Questions and answers on a minibinder for holo-[acyl-carrier-protein] synthase

The target is holo-[acyl-carrier-protein] synthase from the Parcubacteria group, and the sequence shown may be one domain of it: MIGIDIADIKRFKKIKQEDFSLWEKVFTDSEWEYCFNKPNPSQHLAGIFASKEAVMKAVGSDIMKRYDLIEVTHDGNGKPNVVLKTKEIHKLEISISHDGGLAIAVAIKIK

The parent at the outset is a 63-residue minibinder: DDDDDDDDDSFLLRDFRRIAEKLDKRIRKILKNNGDNDDDVDKILEEVYSLLKKELRRYLRIR

Backbone model:
């Protein structure tokens, strides 16, 4: 199954690093640190948010609105990966793109 | 009402085409690394394009 989501980067422009308590239901500590260690945190926040929405669409009702069950990580080359904290193991790949002030994410269930 | 709608549709199609091309390259790489055959890759990409078009239309209607 496949999920796609689009998030407007402007939605995240006013978020400051000290605002974590307002957003901790959506972003993990690790995701927050990753974003705010980058020059443009709002771009990366939007990308992670869109990724979680896309993952929810790809997996379905079991994880809808459960941002806490989804963690987006990045390897040493910056490649995004998704970790699901569900009882069932789902293998997912994600791709994140930024274009025209938008973050676009695709999540694909793989074998 | 007629002319302005046409301009908006043109702008959407240009954005769709550019975004679809980026996703096509990335998704093909993911699927080939996963061992999917060409027929399955094409089917998955068709679904991706359909979903992308739907999401772009929804986004533009909110604007």
């Amino acid at each position: 199954m496949i999920g796609i989501d689009i998030a407007d980067i402007k939605r995240f422009k006013k978020i400051k690093q000290e605002d974590f308590s307002l957003w901790e239901k959506v972003f993990t500590d690790s995701e927050w640190e990753y974003c705010f260690n980058k020059p443009n945190p709002s771009q990366h926040l939007a990308g992670i948010f869109a990724s979680k929405e896309a993952v929810m669409k790809a997996v379905g009702s079991d994880i809808m609105k459960r941002y806490d069950l989804i963690e987006v990580t990045h390897d040493g080359n910056g490649k995004p990966n998704v970790v699901l904290k569900t009882k069932e193991i789902h293998k997912l790949e994600i791709s994140i793109s930024h274009d025209g002030g938008l973050a676009i994410a695709v999540a694909i269930k793989i074998k | 009402d007629d002319d302005d709608d046409d301009d908006d549709d043109s702008f959407l199609l240009r954005d769709f085409r550019r975004i679809a091309e980026k996703l096509d390259k990335r998704i093909r790489k993911i699927l080939k690394n996963n061992g999917d055959n060409d027929d399955d890759v094409d089917k998955i990409l068709e679904e991706v394009y359909s979903l992308l078009k739907k999401e772009l239309r929804r986004y533009l209607r909110i604007r």

The structures described here are computed models, and the direction of every binding change is likewise a computational prediction that no measurement has confirmed.

Q: We are trying to decide which designs to keep, so may I ask whether the variant with glutamine in place of Leu23 should bind the target worse than the parent?

A: No, it is predicted to bind about as well, so the parent stays as it is. Leu23 sits on the binder's first helix, where its greasy side chain rests against the target's Val106. Glutamine gives up that contact but hydrogen-bonds to the target's Ser95 and Ser97 and to the backbone of Ile104, while also lying against Ser95. The likely reading is that new polar contacts pay for the lost greasy one.

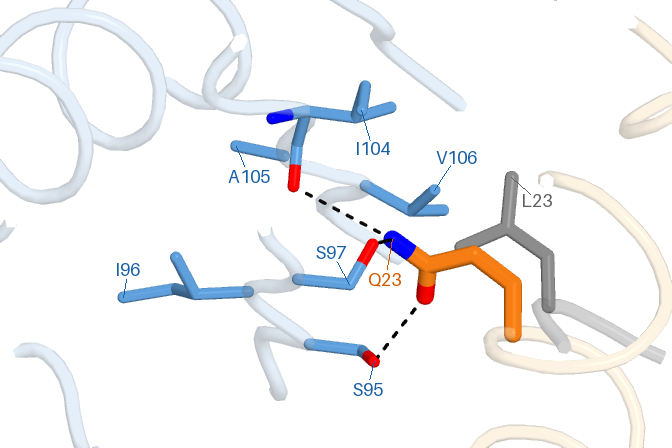
Glutamine in place of Leu23, with the old side chain in gray, the new one in orange and the target's Ser95, Ile96, Ser97, Ile104, Ala105 and Val106 in blue. Throughout, dashed lines are the polar contacts of just the one model drawn; some don't hold up in repeat predictions, and the text doesn't count them.

Q: Suppose someone swapped in methionine in place of Leu52. Would that be an upgrade for binding?

A: Yes, a predicted upgrade, and this variant becomes the new parent. Position 52 is on the binder's second helix. Leucine there only grazes the target's Ile4, Ile6 and Ile104, whereas methionine settles firmly against Ile4. A longer, flexible, greasy side chain plausibly suits a surface rich in isoleucine. Contacts shift elsewhere too: the binder's Leu12 now meets the target's Leu102, the binder's Asp15 lies against Asp99 despite their matching negative charges, and the binder's Leu23 leaves Val106. How much each shift matters can't be separated out.

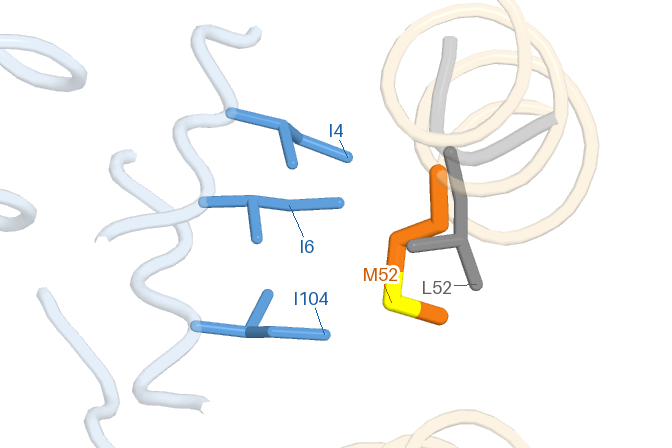
Methionine in place of Leu52, drawn with the target's Ile4, Ile6 and Ile104.

Q: Does valine in place of Leu45 compromise recognition of the target?

A: No, recognition is predicted to be unaffected, and the parent is kept. Residue 45 is on the second helix, but neither leucine nor valine makes a steady contact with the target. The change swaps one greasy side chain for a slightly smaller one away from the interface, so there is little reason to expect binding to respond.

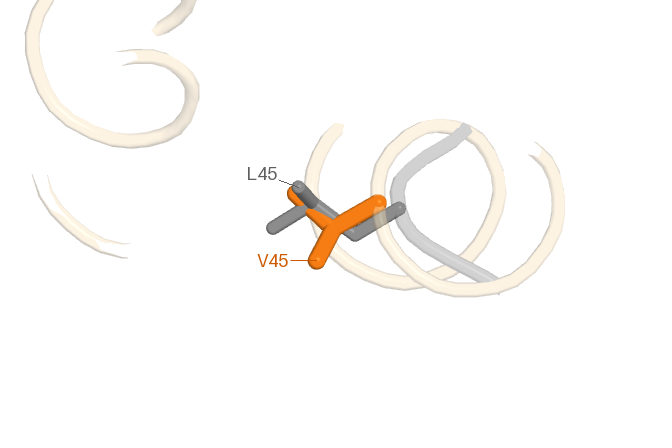
Valine in place of Leu45, with no target residue close enough to be drawn.

Q: Would you expect asparagine in place of Leu23 to destabilise the binder–target complex?

A: Yes, the complex is likely destabilised, and by a large margin in the prediction, so the change is dropped. In the current parent, Leu23 lies against the target's Ser95, Ile96, Ser97 and Ile104. Asparagine keeps only hydrogen bonds to Ser95 and Ser97. Nearby, the binder's Leu12, Arg18 and Ile19 also lose contacts, with the target's Leu102, Asp99 and His98 respectively. Asparagine is polar like glutamine but shorter, so it probably can't make up for the greasy contact it removes.

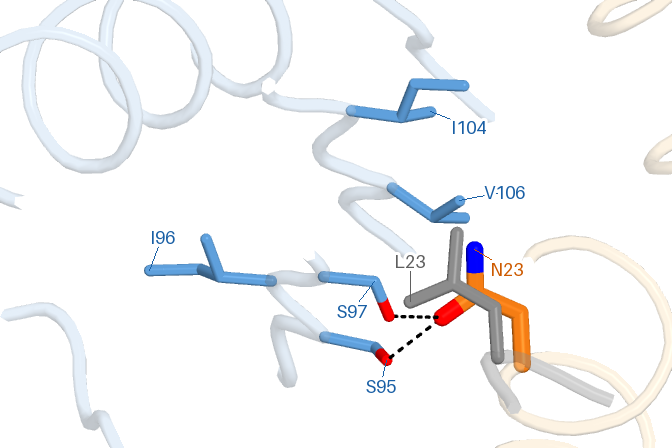
Asparagine in place of Leu23, drawn with the target's Ser95, Ile96, Ser97, Ile104 and Val106.

Q: Would swapping the parent for the variant with tyrosine in place of Asp36 improve our hit against the target?

A: Yes, a predicted improvement, and tyrosine is carried forward. Asp36 is in the loop between the binder's two helices and has no steady contact with the target. Tyrosine reaches the target's Ile110 and hydrogen-bonds to the backbone of Lys111. The nearby Asn34 of the binder also gains a hydrogen bond to the target's Glu93. A large aromatic side chain with a polar tip can offer both kinds of contact at once, which probably explains why an idle loop position becomes useful.

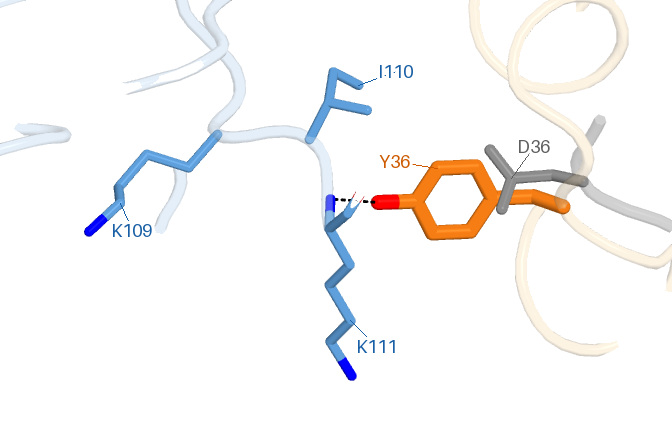
Tyrosine in place of Asp36, drawn with the target's Lys109, Ile110 and Lys111.

Q: For the next decision on what to keep, should the variant with arginine in place of Leu56 bind the target worse than the parent?

A: Yes, worse than the parent by prediction, so leucine stays. Leu56, on the second helix, lies against the target's Ile6. Arginine hardly meets that residue, and the binder's Met52 loses its contact with the target's Ile104. The binder's Ile27 does gain a contact with Ile108, but evidently not enough to compensate. A charged side chain is a poor match for a greasy isoleucine, which is the likely cause.

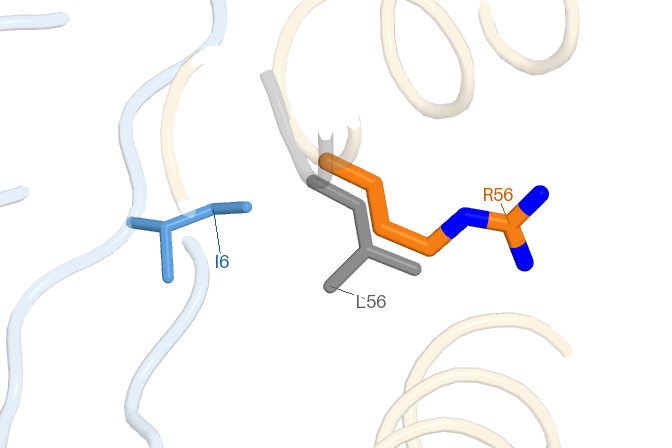
Arginine in place of Leu56, drawn with the target's Ile6.

Q: Suppose someone swapped in isoleucine in place of Leu23. Would that be an upgrade for binding?

A: No, a predicted downgrade, and the parent keeps leucine. Isoleucine is just as greasy and holds on to the target's Ser97 and Ile104 while adding Val106, but it loses Ser95 and Ile96. Elsewhere, the binder's Ile27 gains contacts with Ser95 and Ile108, and Asn34 loses its hydrogen bond to Glu93. Since the two side chains match in size and greasiness, the difference probably lies in shape: isoleucine branches closer to the backbone.

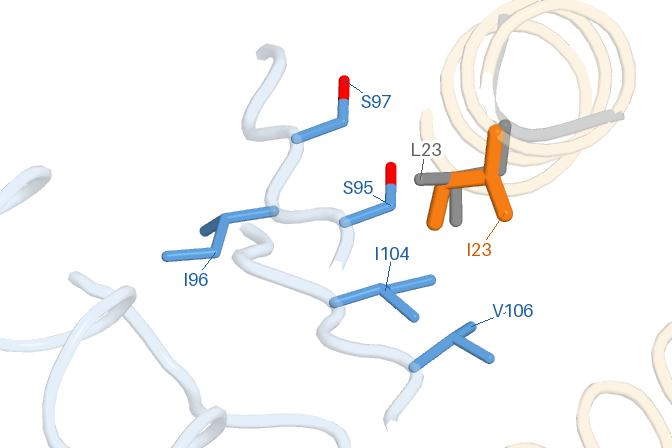
Isoleucine in place of Leu23, drawn with the target's Ser95, Ile96, Ser97, Ile104 and Val106.

Q: Does phenylalanine in place of Glu55 compromise recognition of the target?

A: Yes, recognition is predicted to be badly compromised, and the change is not kept. Glu55 is on the second helix. It forms a salt bridge with the target's Lys57 and lies against Ile4 and Ile6, even though the target's like-charged Asp5 is close by. Phenylalanine still touches Ile6 and Lys57 but cannot form a salt bridge. The binder's Leu56 and Asn34 also lose their contacts with Ile6 and Glu93. Losing the charge that answers Lys57 is the likeliest reason.

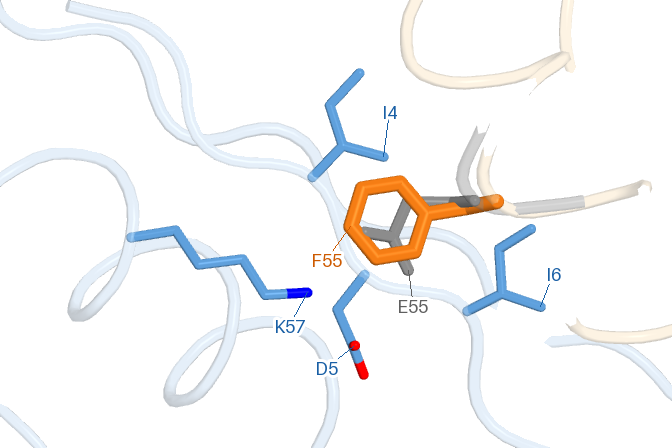
Phenylalanine in place of Glu55, drawn with the target's Ile4, Asp5, Ile6 and Lys57.

Q: Would you expect serine in place of Lys22, together with isoleucine in place of Glu55, to destabilise the binder–target complex?

A: Yes, the complex is likely destabilised, again by a large margin, so the parent stands. Lys22, on the first helix, forms a salt bridge with the target's Asp99; serine only brushes Ser97. At position 55, isoleucine keeps a contact with Ile6 but gives up the salt bridge with Lys57. Two opposite-charge pairings vanish together, which plausibly accounts for the drop. The variant can't show how much belongs to Lys22, though phenylalanine at position 55 is predicted to be costly by itself.

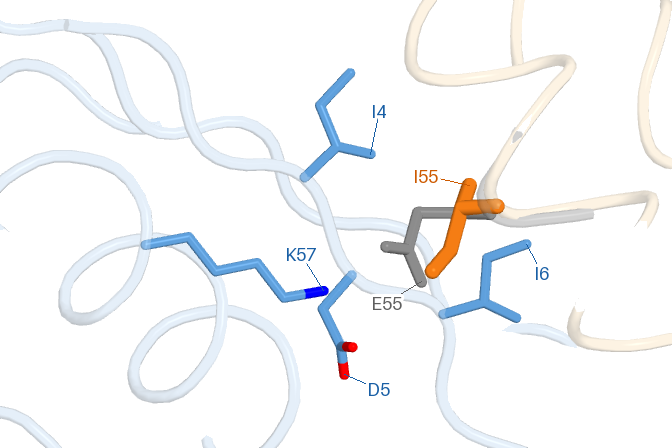
Isoleucine in place of Glu55, from the variant that also changes Lys22, drawn with the target's Ile4, Asp5, Ile6 and Lys57.

Q: Would swapping the parent for the variant with alanine in place of Glu47 improve our hit against the target?

A: No, it's a lateral change by prediction, and the parent is retained. Glu47, near the start of the second helix, lies against the target's Ile2. Alanine is much smaller and scarcely reaches it. The binder's Ile27 picks up a contact with Ser95. Glu47 shows no charged partner on the target, so trimming it probably costs little.

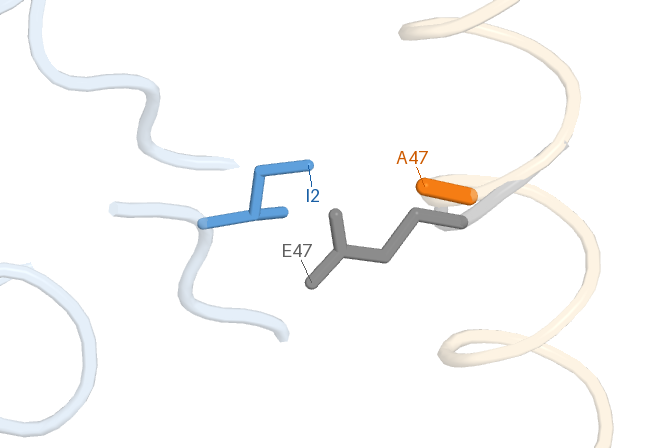
Alanine in place of Glu47, drawn with the target's Ile2.

Q: Would the variant with leucine in place of Ile30 be one to discard, because it should bind the target worse than the parent?

A: Not on the grounds of weaker binding: it is predicted to be about the same, though it doesn't replace the parent. Residue 30 is on the first helix, and both isoleucine and leucine lie against the target's Glu93. The binder's Ile27 again gains a contact with Ser95. Two greasy side chains of equal size appear interchangeable here, unlike at position 23.

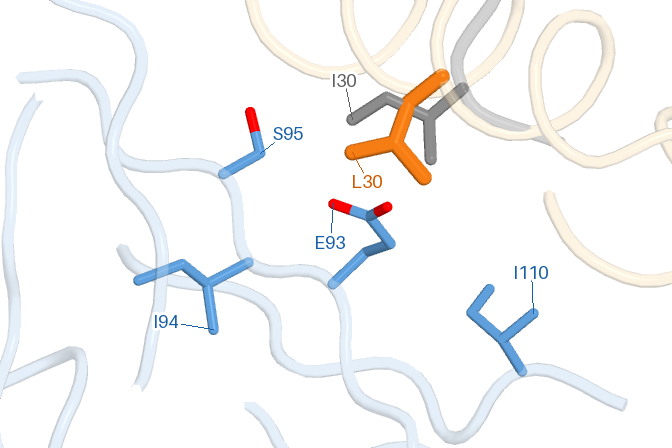
Leucine in place of Ile30, drawn with the target's Glu93, Ile94, Ser95 and Ile110.

Q: Suppose someone swapped in aspartate in place of Asn34 and arginine in place of Leu51. Would that be an upgrade for binding?

A: No, more of a wash in the prediction, so neither change is carried forward. Asn34, at the end of the first helix, hydrogen-bonds to the target's Glu93 and touches Ile110. Aspartate sits against Glu93 with the same negative charge, which should be unfavourable. Leu51, on the second helix, lies against Ile2 and Ile4; arginine keeps Ile2 and hydrogen-bonds to its backbone. The binder's Ile27 and Ile30 also gain contacts, with Ser95 and Lys79. A loss at one site may be hidden by a gain at the other, but the pair can't settle that.

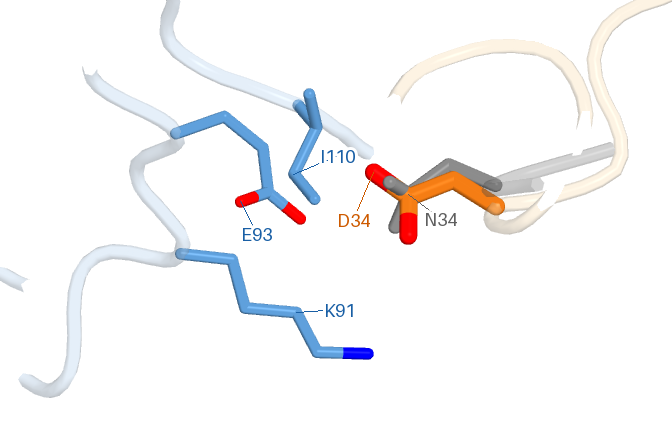
Aspartate in place of Asn34, from the variant that also changes Leu51, drawn with the target's Lys91, Glu93 and Ile110.

Q: Does tryptophan in place of Asn34 compromise recognition of the target?

A: No, recognition is predicted to hold steady, and the parent keeps asparagine. Tryptophan retains the hydrogen bond to the target's Glu93 and the contact with Ile110, and spreads onto Lys91 as well. The binder's Ile27 also touches Ser95. Despite this broader contact, no gain is predicted, and the contacts don't explain why.

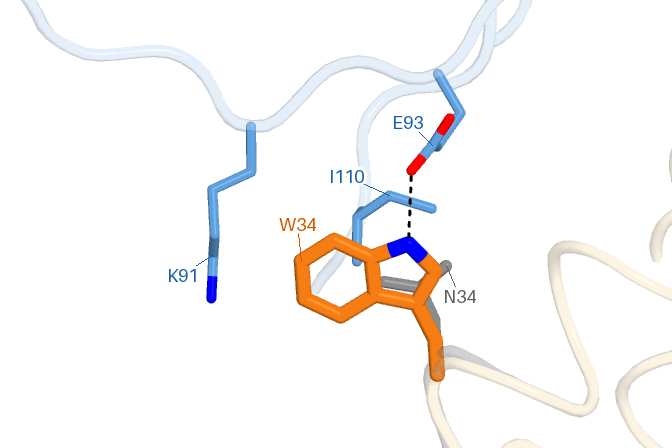
Tryptophan in place of Asn34, drawn with the target's Lys91, Glu93 and Ile110.

Q: Would you expect asparagine in place of Ile27, together with phenylalanine in place of Tyr59, to destabilise the binder–target complex?

A: No, the complex is likely stabilised, and this double variant becomes the new parent. On the first helix, Ile27 lies against the target's Val106; asparagine instead hydrogen-bonds to Ser95. On the second helix, phenylalanine keeps Tyr59's contacts with Ile6, Asp8 and Leu102 but loses the hydrogen bond to Asp8. The binder's Asp15 also gains a contact with Leu102. A polar side chain matched to a serine is a plausible source of the gain, but the two changes came together, so neither can be given the credit.

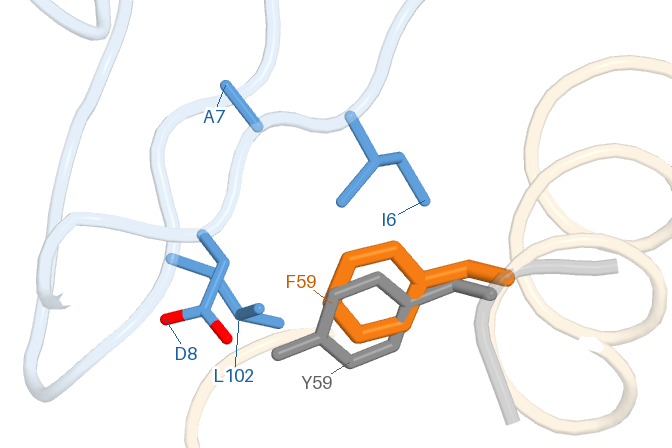
Phenylalanine in place of Tyr59, from the variant that also changes Ile27, drawn with the target's Ile6, Ala7, Asp8 and Leu102.

Q: Would swapping the parent for the variant with proline in place of Asn27 improve our hit against the target?

A: No, a severe setback by prediction, so asparagine stays. Proline loses the hydrogen bond to the target's Ser95 and only grazes Ile108. The damage spreads along the first helix: the binder's Asp15, Ile19 and Leu23 lose contacts with Asp99, Ser97 and Ser95, though Leu23 gains Val106. Proline tends to disrupt helices, which probably explains why residues well away from position 27 are affected.

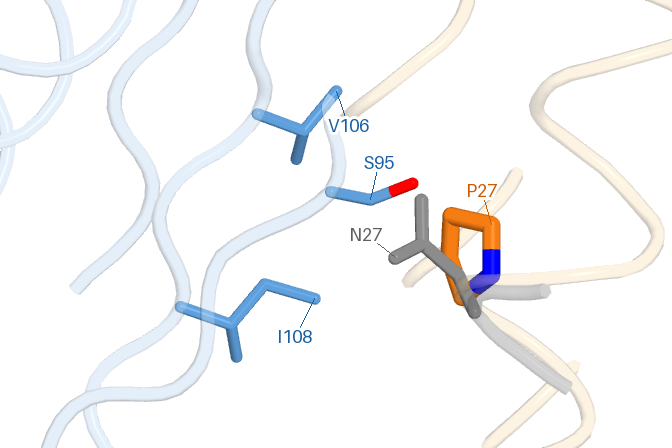
Proline in place of Asn27, drawn with the target's Ser95, Val106 and Ile108.

Q: If we must choose what to keep, should the variant with glutamate in place of Asp40 bind the target worse than the parent?

A: No, about the same as the parent, according to the prediction, and the parent remains. Asp40, at the start of the second helix, has no steady contact with the target. Glutamate carries the same charge on a longer side chain and forms a salt bridge with Lys111. That looks helpful, yet no benefit is predicted, and the contacts don't say why.

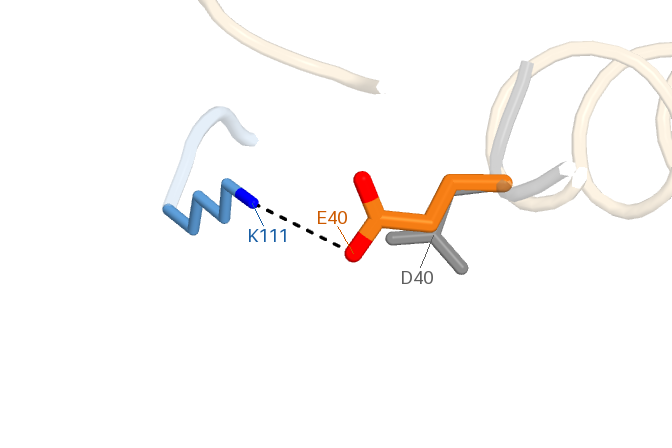
Glutamate in place of Asp40, drawn with the target's Lys111.

Q: Suppose someone swapped in isoleucine in place of Leu51. Would that be an upgrade for binding?

A: No, it comes out as a wash in the prediction, and leucine is kept. Leu51 lies against the target's Ile2, and isoleucine covers Ile2 and Ile4. The side chains are equally greasy and equal in size, which probably explains why little changes.

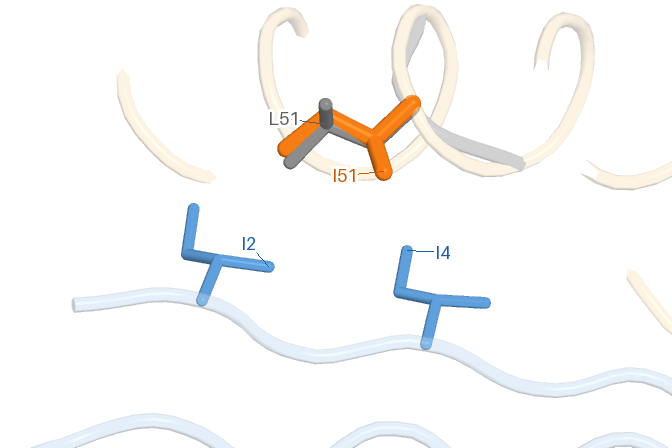
Isoleucine in place of Leu51, drawn with the target's Ile2 and Ile4.

Q: Does leucine in place of Ile19, together with alanine in place of Leu56, compromise recognition of the target?

A: Yes, recognition is predicted to be compromised, and the parent is unchanged. On the first helix, Ile19 touches the target's Ser97, His98, Asp99, Leu102 and Ile104; leucine keeps only Asp99 and Ile104. On the second, alanine is too small to do more than graze Ile6. The binder's Asp15 and Arg18 also lose contacts with Asp99. Lost greasy contact at both sites is the likely cause, though their shares can't be separated.

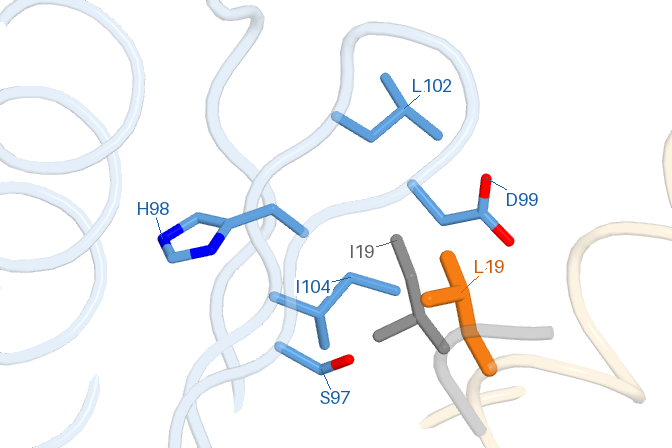
Leucine in place of Ile19, from the variant that also changes Leu56, drawn with the target's Ser97, His98, Asp99, Leu102 and Ile104.

Q: Which design stands as the best overall?

A: The one with methionine at 52, tyrosine at 36, asparagine at 27 and phenylalanine at 59, predicted to bind far better than the starting design: DDDDDDDDDSFLLRDFRRIAEKLDKRNRKILKNNGYNDDDVDKILEEVYSLMKKELRRFLRIR

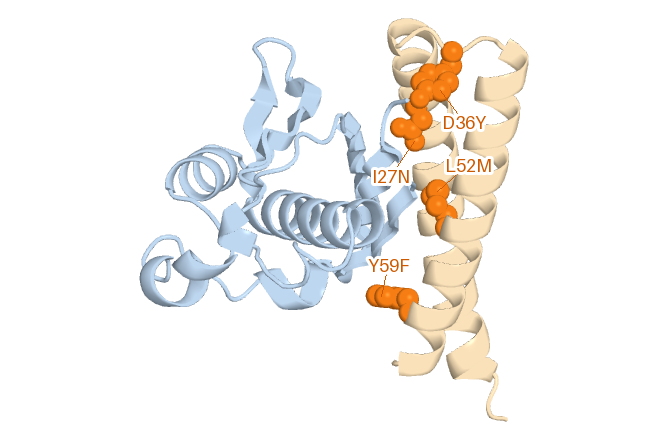
The whole final complex, with the target in pale blue, the binder in pale orange and the side chains that differ from the start as orange spheres.

Q: So what does this target want from a binder?

A: The predictions favor two helices that set greasy side chains against the target's isoleucine-rich strands and place charges where a partner waits. On the first helix, position 23 favors leucine: glutamine is tolerated in the starting design, while isoleucine and asparagine are predicted to weaken later parents. Position 27 accepts asparagine, facing Ser95, but not proline. On the second helix, position 52 favors methionine and position 56 a sizeable greasy side chain, since arginine is worse there and alanine is worse when paired with a change at 19. Position 55 favors glutamate, facing Lys57; both greasy replacements come out far worse, one of them alongside the loss of Lys22, whose pairing with Asp99 also looks worth keeping. In the loop, tyrosine at 36 is favored for reaching Ile110 and Lys111. Positions 30, 34, 45, 47 and 51 look more forgiving of the changes tried, though aspartate at 34 and arginine at 51 were seen only together. The things to avoid are losing a charge that has a partner, putting a charge against Ile6, and breaking the first helix. An added contact does not guarantee a predicted gain in binding, as tryptophan at 34 and glutamate at 40 suggest.